# Designing a minibinder for an Agenet domain-containing protein

The target is an Agenet domain-containing protein from Asteroideae.

Target sequence: MLNPSFYTQTRVSILIITGGSKVYNKMDYKRGDKVEVVNNEEGFKGSFFPANIISKVSDNEYIVQYRTLVKDDNSGPLREVLSAKNIRPAPREIVASGFRLSESVDAYVEDGWWAAKVVGKSGSDYVVRFDNECEEKTYPLDLLRVHQDWKCKDGVWVFSGK

Starting binder sequence: MRYRLEIIFPNGSVRASARSMLRAYRTIRAQLLRHGGKARVIIELPDGKRAEAEVELDSSRSSFRLKILKADNGIFLLFSRQ

Here is the predicted structure of the unmutated complex.
């Protein structure tokens, strides 16, 4: 086993470094973990909202606190009890100097990341299309990131994509 | 900045506000669950742009579909993408 801090063993069963990919056998989030909320609502597929784990409340449920969303009365950060299926680890940051046509990205908008495809460029900014085909918007590089999927393959959870 | 909602059922309407698109969505769903599975909603975004839509709970009751009836030019409402 390599350096434990490199493997992040306290949050996953096994971390295996293969070409820069992380492999997660079982998710057991800890207080303070940087995560993203992955909504299952039809209108929110492909959205990822930054949050932190506050505590575990049962075998498969956690209290999260959003980093970007506030309560409707503006009294403080929004908290929710969520199932683990609606949570993913914060994806590793992939530094990109630019994006190609048809590349999958996330655009930072409405206090969260939303999956889109690059469909063009306007000066130094990128034109992206969201999933509904009708919505094209222009974003600077610093409001875009490489899209990463969080998927279960053969009982193992991994980030994939470029 | 606030989303303002008017959620219209055959027998009345509900007005609400939310500080995020996610909270606006969940507010609409809560009203559909409470008062019937179908409504018309008027949504005013924080920038003042407005949309009118039909909303209907899906069979799972965990989501609703949304059909835009009319919207201001240039409106940006991500949960309408279904």
């Amino acid at each position: 086993m390599l350096n434990p801090s490199f493997y992040t063993q306290t949050r996953v069963s096994i971390l295996i470094i293969t070409g820069g990919s992380k492999v997660y056998n079982k998710m057991d989030y800890k207080r303070g973990d940087k995560v993203e909320v992955v909504n299952n609502e039809e209108g929110f597929k492909g959205s990822f909202f930054p949050a932190n784990i506050i505590s575990k409340v049962s075998d498969n449920e956690y209290i999260v606190q959003y980093r970007t969303l506030v309560k409707d009365d503006n009294s403080g950060p929004l908290r929710e009890v969520l199932s683990a299926k609606n949570i993913r680890p914060a994806p590793r940051e992939i530094v990109a100097s630019g994006f190609r046509l048809s590349e999958s990205v996330d655009a930072y908008v409405e206090d969260g990341w939303w999956a889109a495809k690059v469909v063009g460029k306007s000066g130094s900014d990128y034109v992206v299309r969201f999933d509904n085909e009708c919505e094209e918007k222009t974003y600077p590089l610093d409001l875009l990131r490489v899209h990463q999927d969080w998927k279960c393959k053969d009982g193992v959870w991994v980030f994939s994509g470029k | 900045m606030r989303y303002r909602l008017e959620i219209i059922f055959p027998n009345g309407s509900v007005r609400a506000s939310a500080r995020s698109m996610l909270r606006a969505y969940r507010t609409i769903r809560a009203q559909l669950l409470r008062h019937g599975g179908k409504a018309r909603v008027i949504i005013e975004l924080p920038d003042g742009k407005r949309a009118e839509a039909e909303v209907e709970l899906d069979s799972s009751r965990s989501s609703f579909r949304l059909k835009i009836l009319k919207a201001d030019n240039g409106i940006f409402l991500l949960f309408s993408r279904q």

All structures and outcomes here are computed by a model, so they are plausible but untested by experiment.

## The first helix and the C-terminal loop

Candidate 1. What does Arg26Tyr/Ser63Lys/Arg81Gln do to the starting binder?

Prediction: Modelled binding is greatly reduced, and the binder's placement becomes uncertain. Originally, Arg26 in its first helix forms salt bridges with target Glu41 and Glu80 and a hydrogen bond with Asn39. Binder loop residues Ser63 and Arg81 hydrogen-bond to the target backbone at Glu42 and Lys45, respectively. Any of the mutations could be responsible.

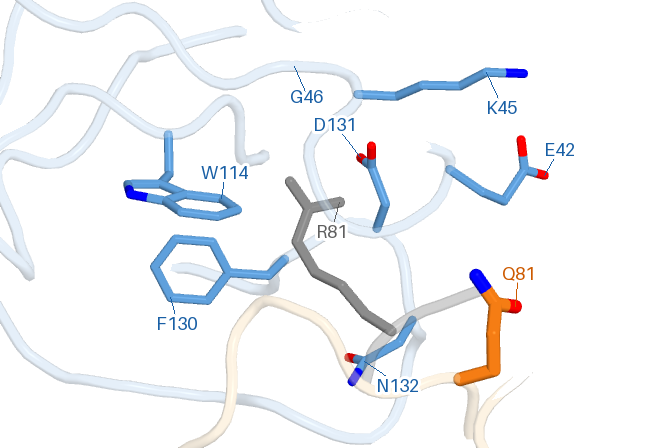
Arg81Gln overlaid on the earlier pose, with the old side chain gray, the new one orange, and target residues including Lys45 and Trp114 blue. These views use one predicted model apiece and draw its polar contacts as dashes; a bond that most other predictions lack is treated as absent in the text.

Candidate 2. How does the starting binder fare with Arg26Pro alone?

Prediction: It is a far poorer predicted binder. Proline cannot pair with the target's glutamates and lacks the backbone NH that a helix uses, so both lost charge and helix distortion may contribute.

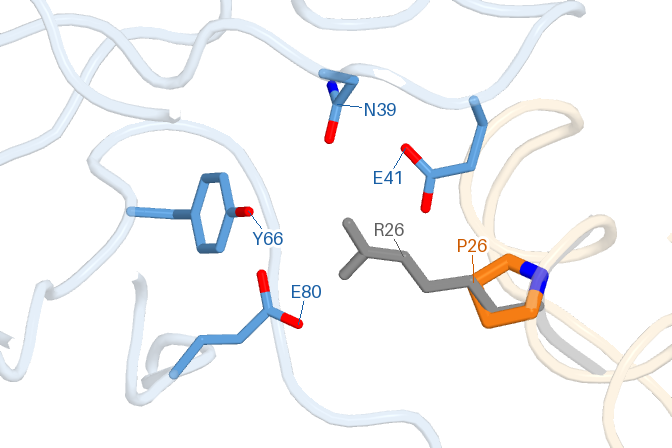
Arg26Pro overlaid on the earlier pose, beside target Asn39, Glu41 and Glu80.

Candidate 3. What about Arg2Ile/Arg26Ile?

Prediction: The pair is computed to be strongly unfavorable. Isoleucine's hydrocarbon side chain can reproduce neither the hydrogen bond from binder loop residue Arg2 to the target's Asp72 backbone nor the salt bridges of binder Arg26. Losing Arg26 is a plausible common cause so far.

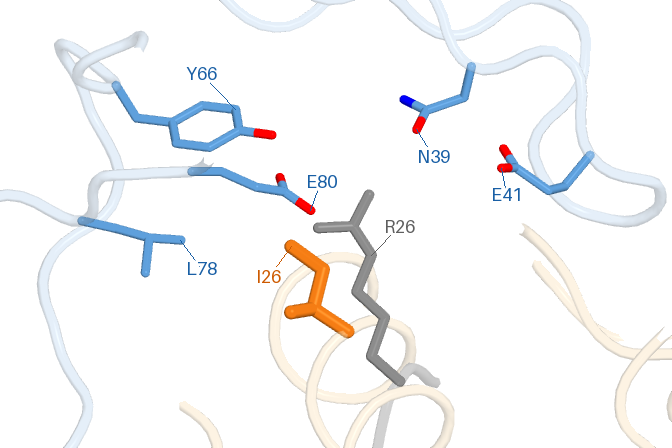
Arg26Ile near target Asn39, Glu41 and Glu80.

Candidate 4. What follows from Leu78Glu/Arg81Glu in the binder's C-terminal loop?

Prediction: Predicted binding is sharply reduced, leaving no reliable docking. Both original residues lie against target Trp114, and binder Leu78 also meets target Phe130. Carboxylates probably suit this aromatic patch poorly, especially with acidic target residues nearby.

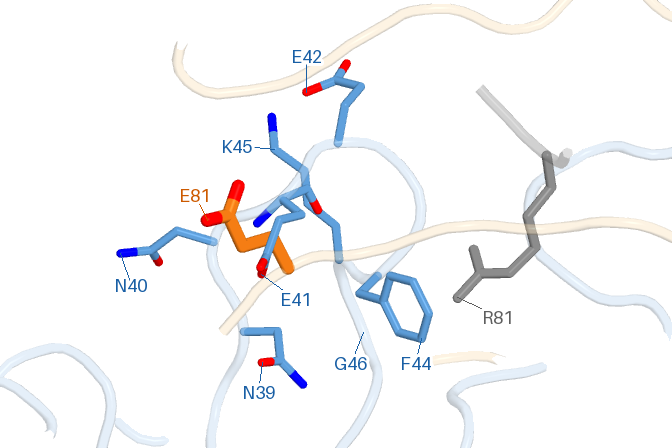
Arg81Glu overlaid on the earlier pose, near target Glu42, Phe44 and Lys45.

Candidate 5. How does Tyr25Arg in the binder's first helix perform?

Prediction: It is predicted to be very harmful. The tyrosine rests against target Glu41 and Phe44. Arginine might seem a natural partner for the glutamate, but the result suggests that nonpolar packing matters more here than added charge.

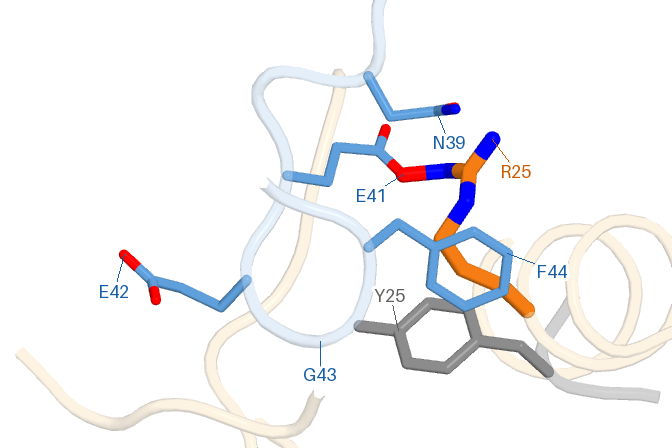
Tyr25Arg beside target Glu41 and Phe44.

Candidate 6. What is the effect of Phe79Leu in the binder's C-terminal loop?

Prediction: The candidate is much less likely to bind, by the model. The original ring covers target Gly43 and Phe44. Leucine is also hydrophobic, but being smaller and branched, it may fail to replace a flat aromatic face.

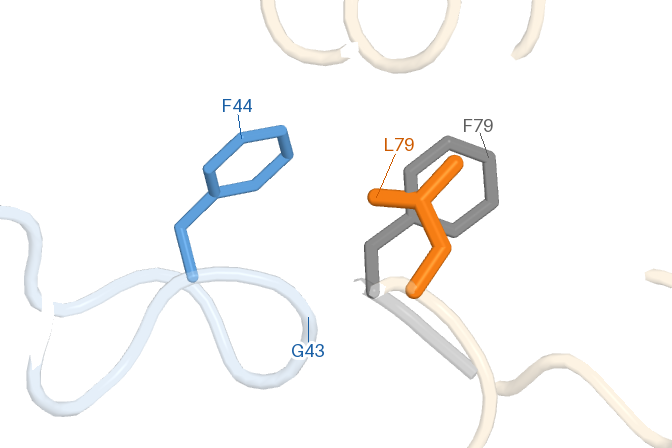
Phe79Leu beside target Gly43 and Phe44.

Candidate 7. What if Tyr25Arg/Arg26Leu shifts the helix's arginine by one position?

Prediction: This is computed to be highly unfavorable, and the starting design remains the running best. Net charge is preserved, but the binder gives up both the ring against target Phe44 and the arginine that reaches target Glu80. Adjacent helix residues point in different directions, so one probably cannot stand in for the other.

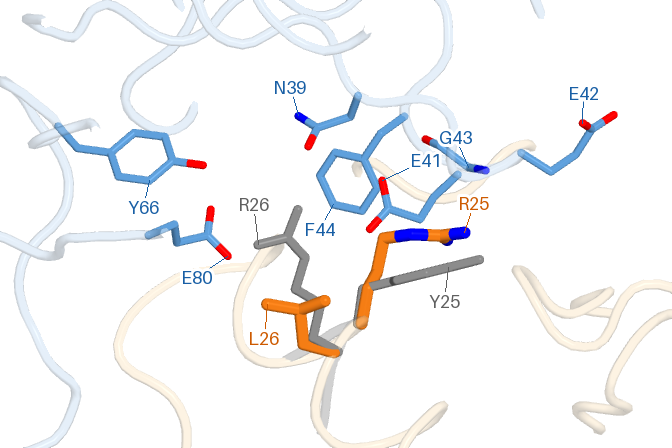
Tyr25Arg/Arg26Leu overlaid on the earlier pose, with target Glu41, Phe44 and Glu80.

## The start of the helix and surrounding contacts

Candidate 8. What does Ser20His/Arg23Gln do where the binder's loop enters the helix?

Prediction: Predicted binding is improved, making this the running best. Binder Ser20 only grazes target Leu69, whereas histidine sits against it and hydrogen-bonds to target Asp111 and the Val70 backbone. Binder Gln23 trades arginine's salt bridge with target Asp72 for another hydrogen bond to that backbone. Binder Met21 also gains contact with target Phe44 and Trp114. A closer fit may outweigh the lost charge, though neither mutation can be credited alone.

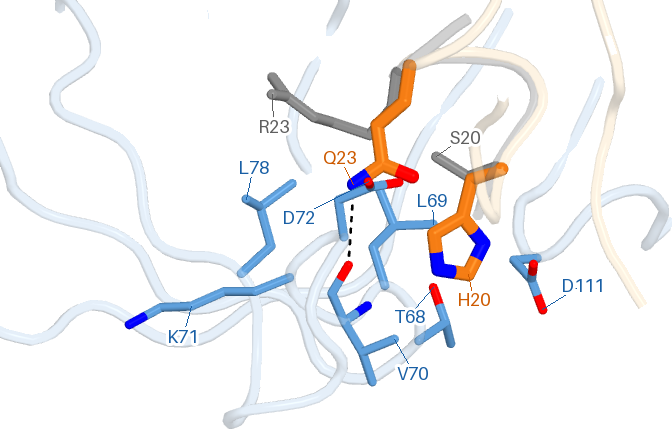
Ser20His/Arg23Gln with target Leu69, Val70, Asp72 and Asp111.

Candidate 9. How does this running best respond to His20Tyr/Met21Pro/Arg29Glu?

Prediction: It becomes a much poorer predicted binder. The mutations remove the hydrogen-bonding histidine and the methionine that touches target Phe44, Glu110 and Trp114. They also turn binder Arg29, a salt-bridge partner of target Glu41, into a like charge. Repulsion and lost packing could both contribute.

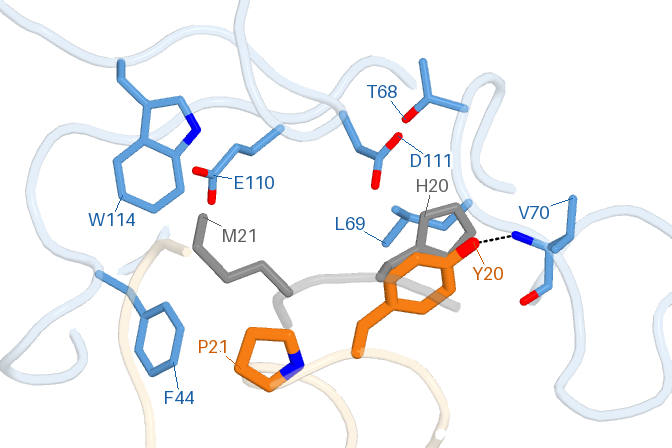
His20Tyr/Met21Pro near target Phe44, Leu69, Asp111 and Trp114.

Candidate 10. What happens with Leu22Ala in the binder's helix?

Prediction: Modelled binding is greatly reduced. The leucine leans on target Phe44, and alanine's methyl group is probably too short to fill that space.

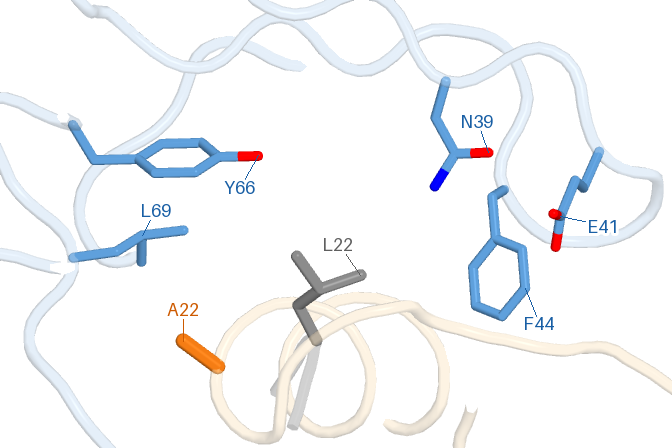
Leu22Ala near target Phe44, Tyr66 and Leu69.

Candidate 11. How does Tyr25Ile/Phe76Arg compare with the running best?

Prediction: It is less likely to bind, by the model. Binder Ile25 keeps tyrosine's contacts with target Glu41 and Phe44. In the binder's C-terminal loop, however, Arg76 finds no lasting partner, whereas Phe76 lies against target Phe130 and Lys137. That loss may explain the decline, but contacts also shift elsewhere and the helix mutation could share the blame.

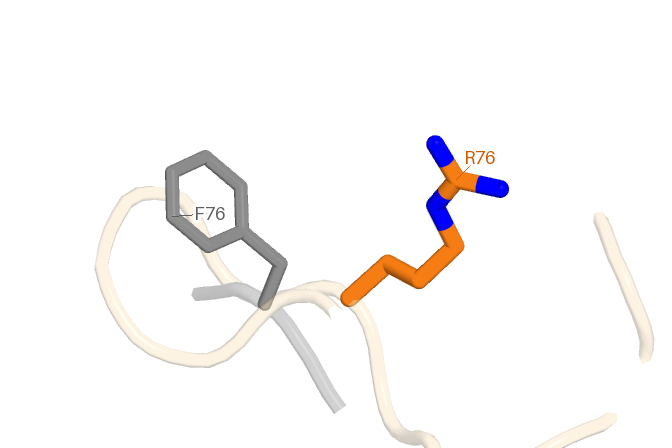
Phe76Arg with the old binder overlaid on the new pose and no target residue near enough to draw.

Candidate 12. What is the result of Arg19Phe/Arg26Tyr?

Prediction: The pair is predicted to be very harmful, with no well-defined complex. Binder Arg19, in the loop before the helix, lies along target Val70, Asp72 and Asn74. Its replacement is hard to judge because the salt bridges from binder Arg26 are removed too.

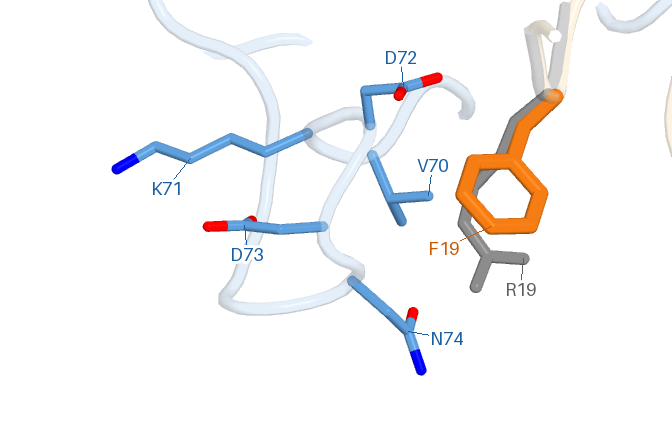
Arg19Phe overlaid on the earlier pose, beside target Val70, Asp72 and Asn74.

Candidate 13. And Arg19Tyr alone?

Prediction: This is a better predicted binder and becomes the running best. Tyrosine keeps the packing against target Val70, Asp72 and Asn74 and adds Asp73. Binder Gln23 gains a hydrogen bond to the target's Asp72 backbone, although binder positions 2, 19 and 20 lose polar contacts. A broad ring seems to suit this target loop, which points to Arg26Tyr as the likelier problem in the previous candidate.

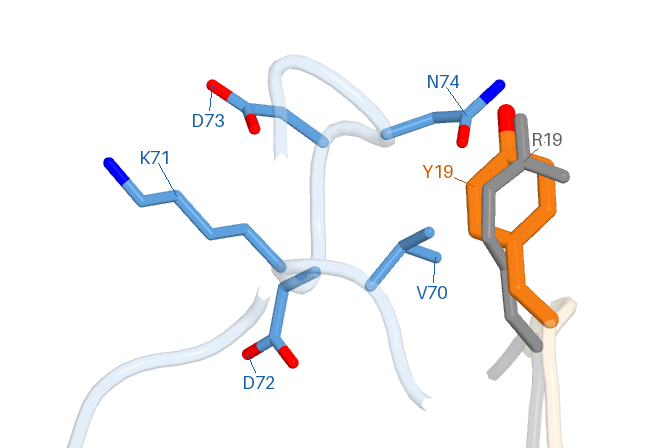
Arg19Tyr beside target Val70, Asp72, Asp73 and Asn74.

Candidate 14. What does Met21Tyr do at the start of the binder's helix?

Prediction: It is computed to be strongly unfavorable. The flexible methionine fits among target Phe44, Glu110 and Trp114, where a rigid, bulky ring may not have room.

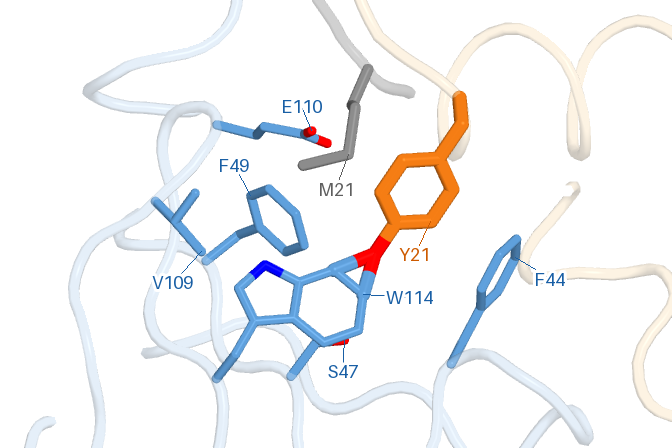
Met21Tyr among target Phe44, Glu110 and Trp114.

## The binder's strands and the target's aromatic patch

Candidate 15. What comes of Ala71Ile in the binder's fifth strand?

Prediction: It is predicted to be helpful and joins the running best. Neither side chain makes lasting contact with the target. Salt bridges appear elsewhere, from binder Arg2 to target Glu110 and from binder Arg81 to target Glu135. The effect is presumably indirect, perhaps reflecting isoleucine's preference for strands.

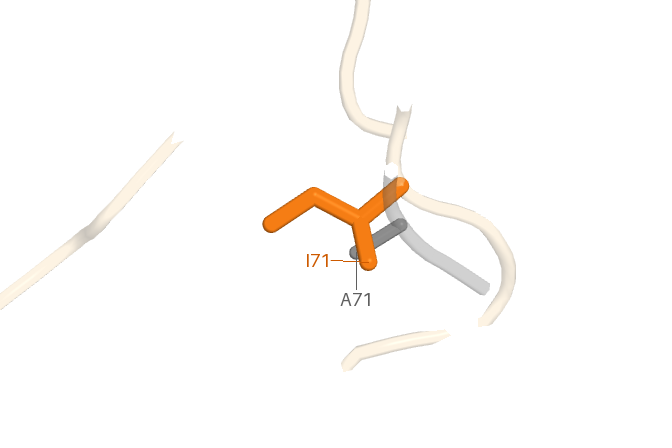
Ala71Ile, with no target residue near enough to draw.

Candidate 16. How does Tyr3Gln in the binder's first strand fare?

Prediction: The candidate is far less likely to bind, by the model. The tyrosine hydrogen-bonds to target Glu110. Glutamine can also donate hydrogen bonds, but may lack the reach or rigidity for this one.

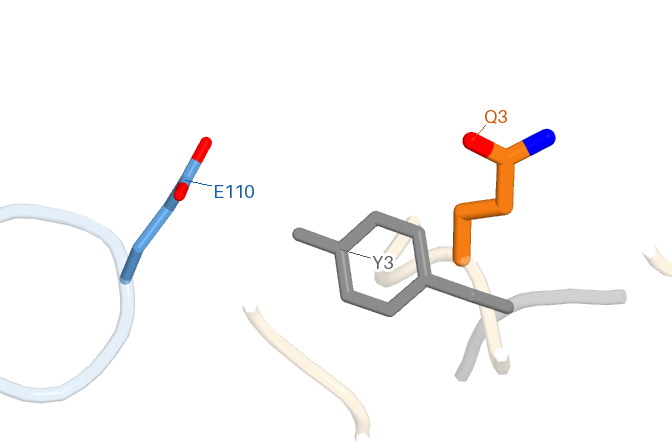
Tyr3Gln beside target Glu110.

Candidate 17. What about Ala16Lys in the binder's second strand?

Prediction: Predicted binding is sharply reduced. Neither residue steadily touches the target, so direct contacts do not explain this. Farther away, binder Leu78 loses contact with target Val109 and Asn132, and binder Ser80 loses a backbone hydrogen bond with target Gly43.

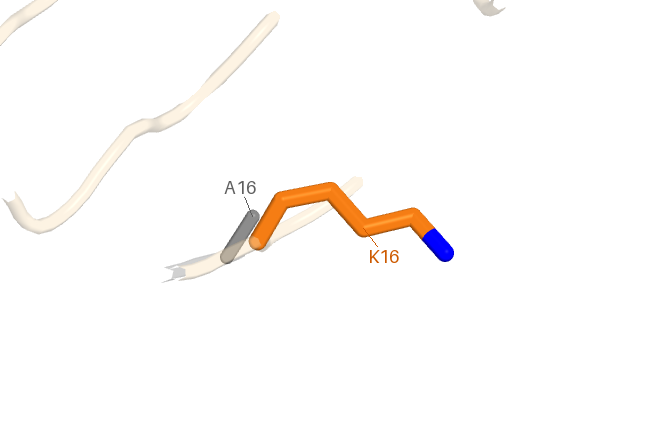
Ala16Lys, with no target residue close enough to show.

Candidate 18. What does Met21Leu/Leu45Tyr/Leu78Pro do across the binder's helix, third strand and C-terminal loop?

Prediction: The combination is computed to be favorable and is kept. Binder Leu21 retains contact with target Phe44 and adds Glu110, which binder Tyr45 only brushes. Binder Pro78 keeps the contact with target Trp114 and the backbone hydrogen bond to Asn132, but gives up Val109 and Phe130. Meanwhile, binder Phe76 gains target Glu110 and Trp114. Proline may stiffen the loop usefully, though no mutation here is tested alone.

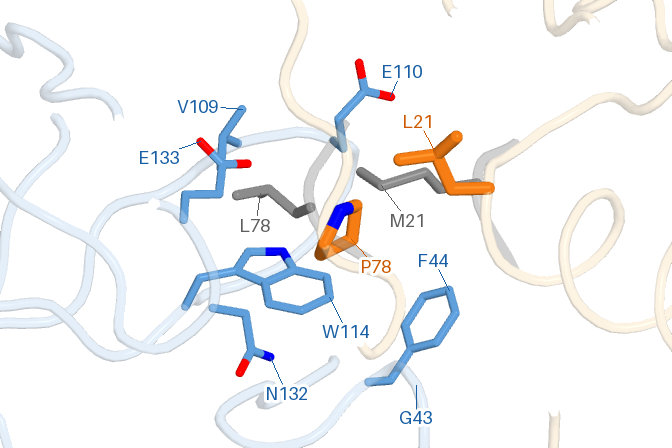
Met21Leu/Leu78Pro with target Phe44, Glu110, Trp114 and Asn132.

## The whole interface

Candidate 18 is the best overall and a far better predicted binder than the start. It carries Arg19Tyr/Ser20His/Met21Leu/Arg23Gln/Leu45Tyr/Ala71Ile/Leu78Pro.

Final sequence: MRYRLEIIFPNGSVRASAYHLLQAYRTIRAQLLRHGGKARVIIEYPDGKRAEAEVELDSSRSSFRLKILKIDNGIFLPFSRQ

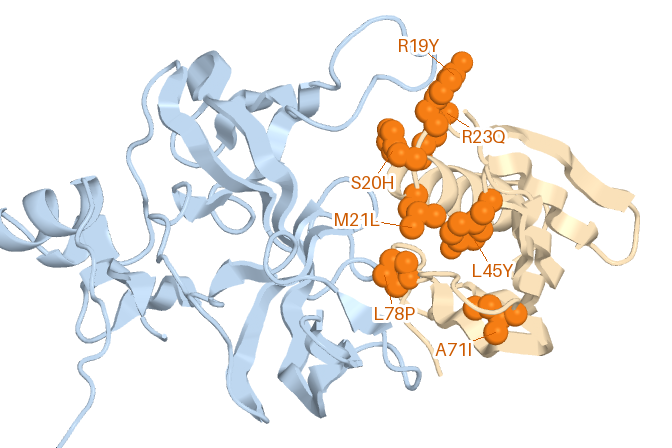
The final complex, with the target pale blue, the binder pale orange and side chains that differ from the start as orange spheres.

The predictions favor a binder that surrounds target Phe44 with nonpolar side chains: leucine or methionine at 21, leucine at 22, and aromatic rings at 25 and 79. Beside this cluster, they favor binder Arg26 pairing with target Glu41 and Glu80, supported by binder Arg29. Every candidate lacking Arg26 is a much poorer predicted binder.

Along the target loop from Leu69 to Asn74, the model prefers binder Tyr19 for packing and the His20 and Gln23 pair for hydrogen bonds to the backbone. On the target's Trp114 and Phe130 patch, it favors nonpolar residues such as binder Phe76 and Pro78, while binder Tyr3 reaches target Glu110.

The predictions argue against shrinking binder positions 22 or 79, putting a bulky ring at 21, or replacing nonpolar contacts with charges, even positive ones near this acidic site. Positions away from the interface also need care, since isoleucine at 71 is predicted to be helpful and lysine at 16 very harmful.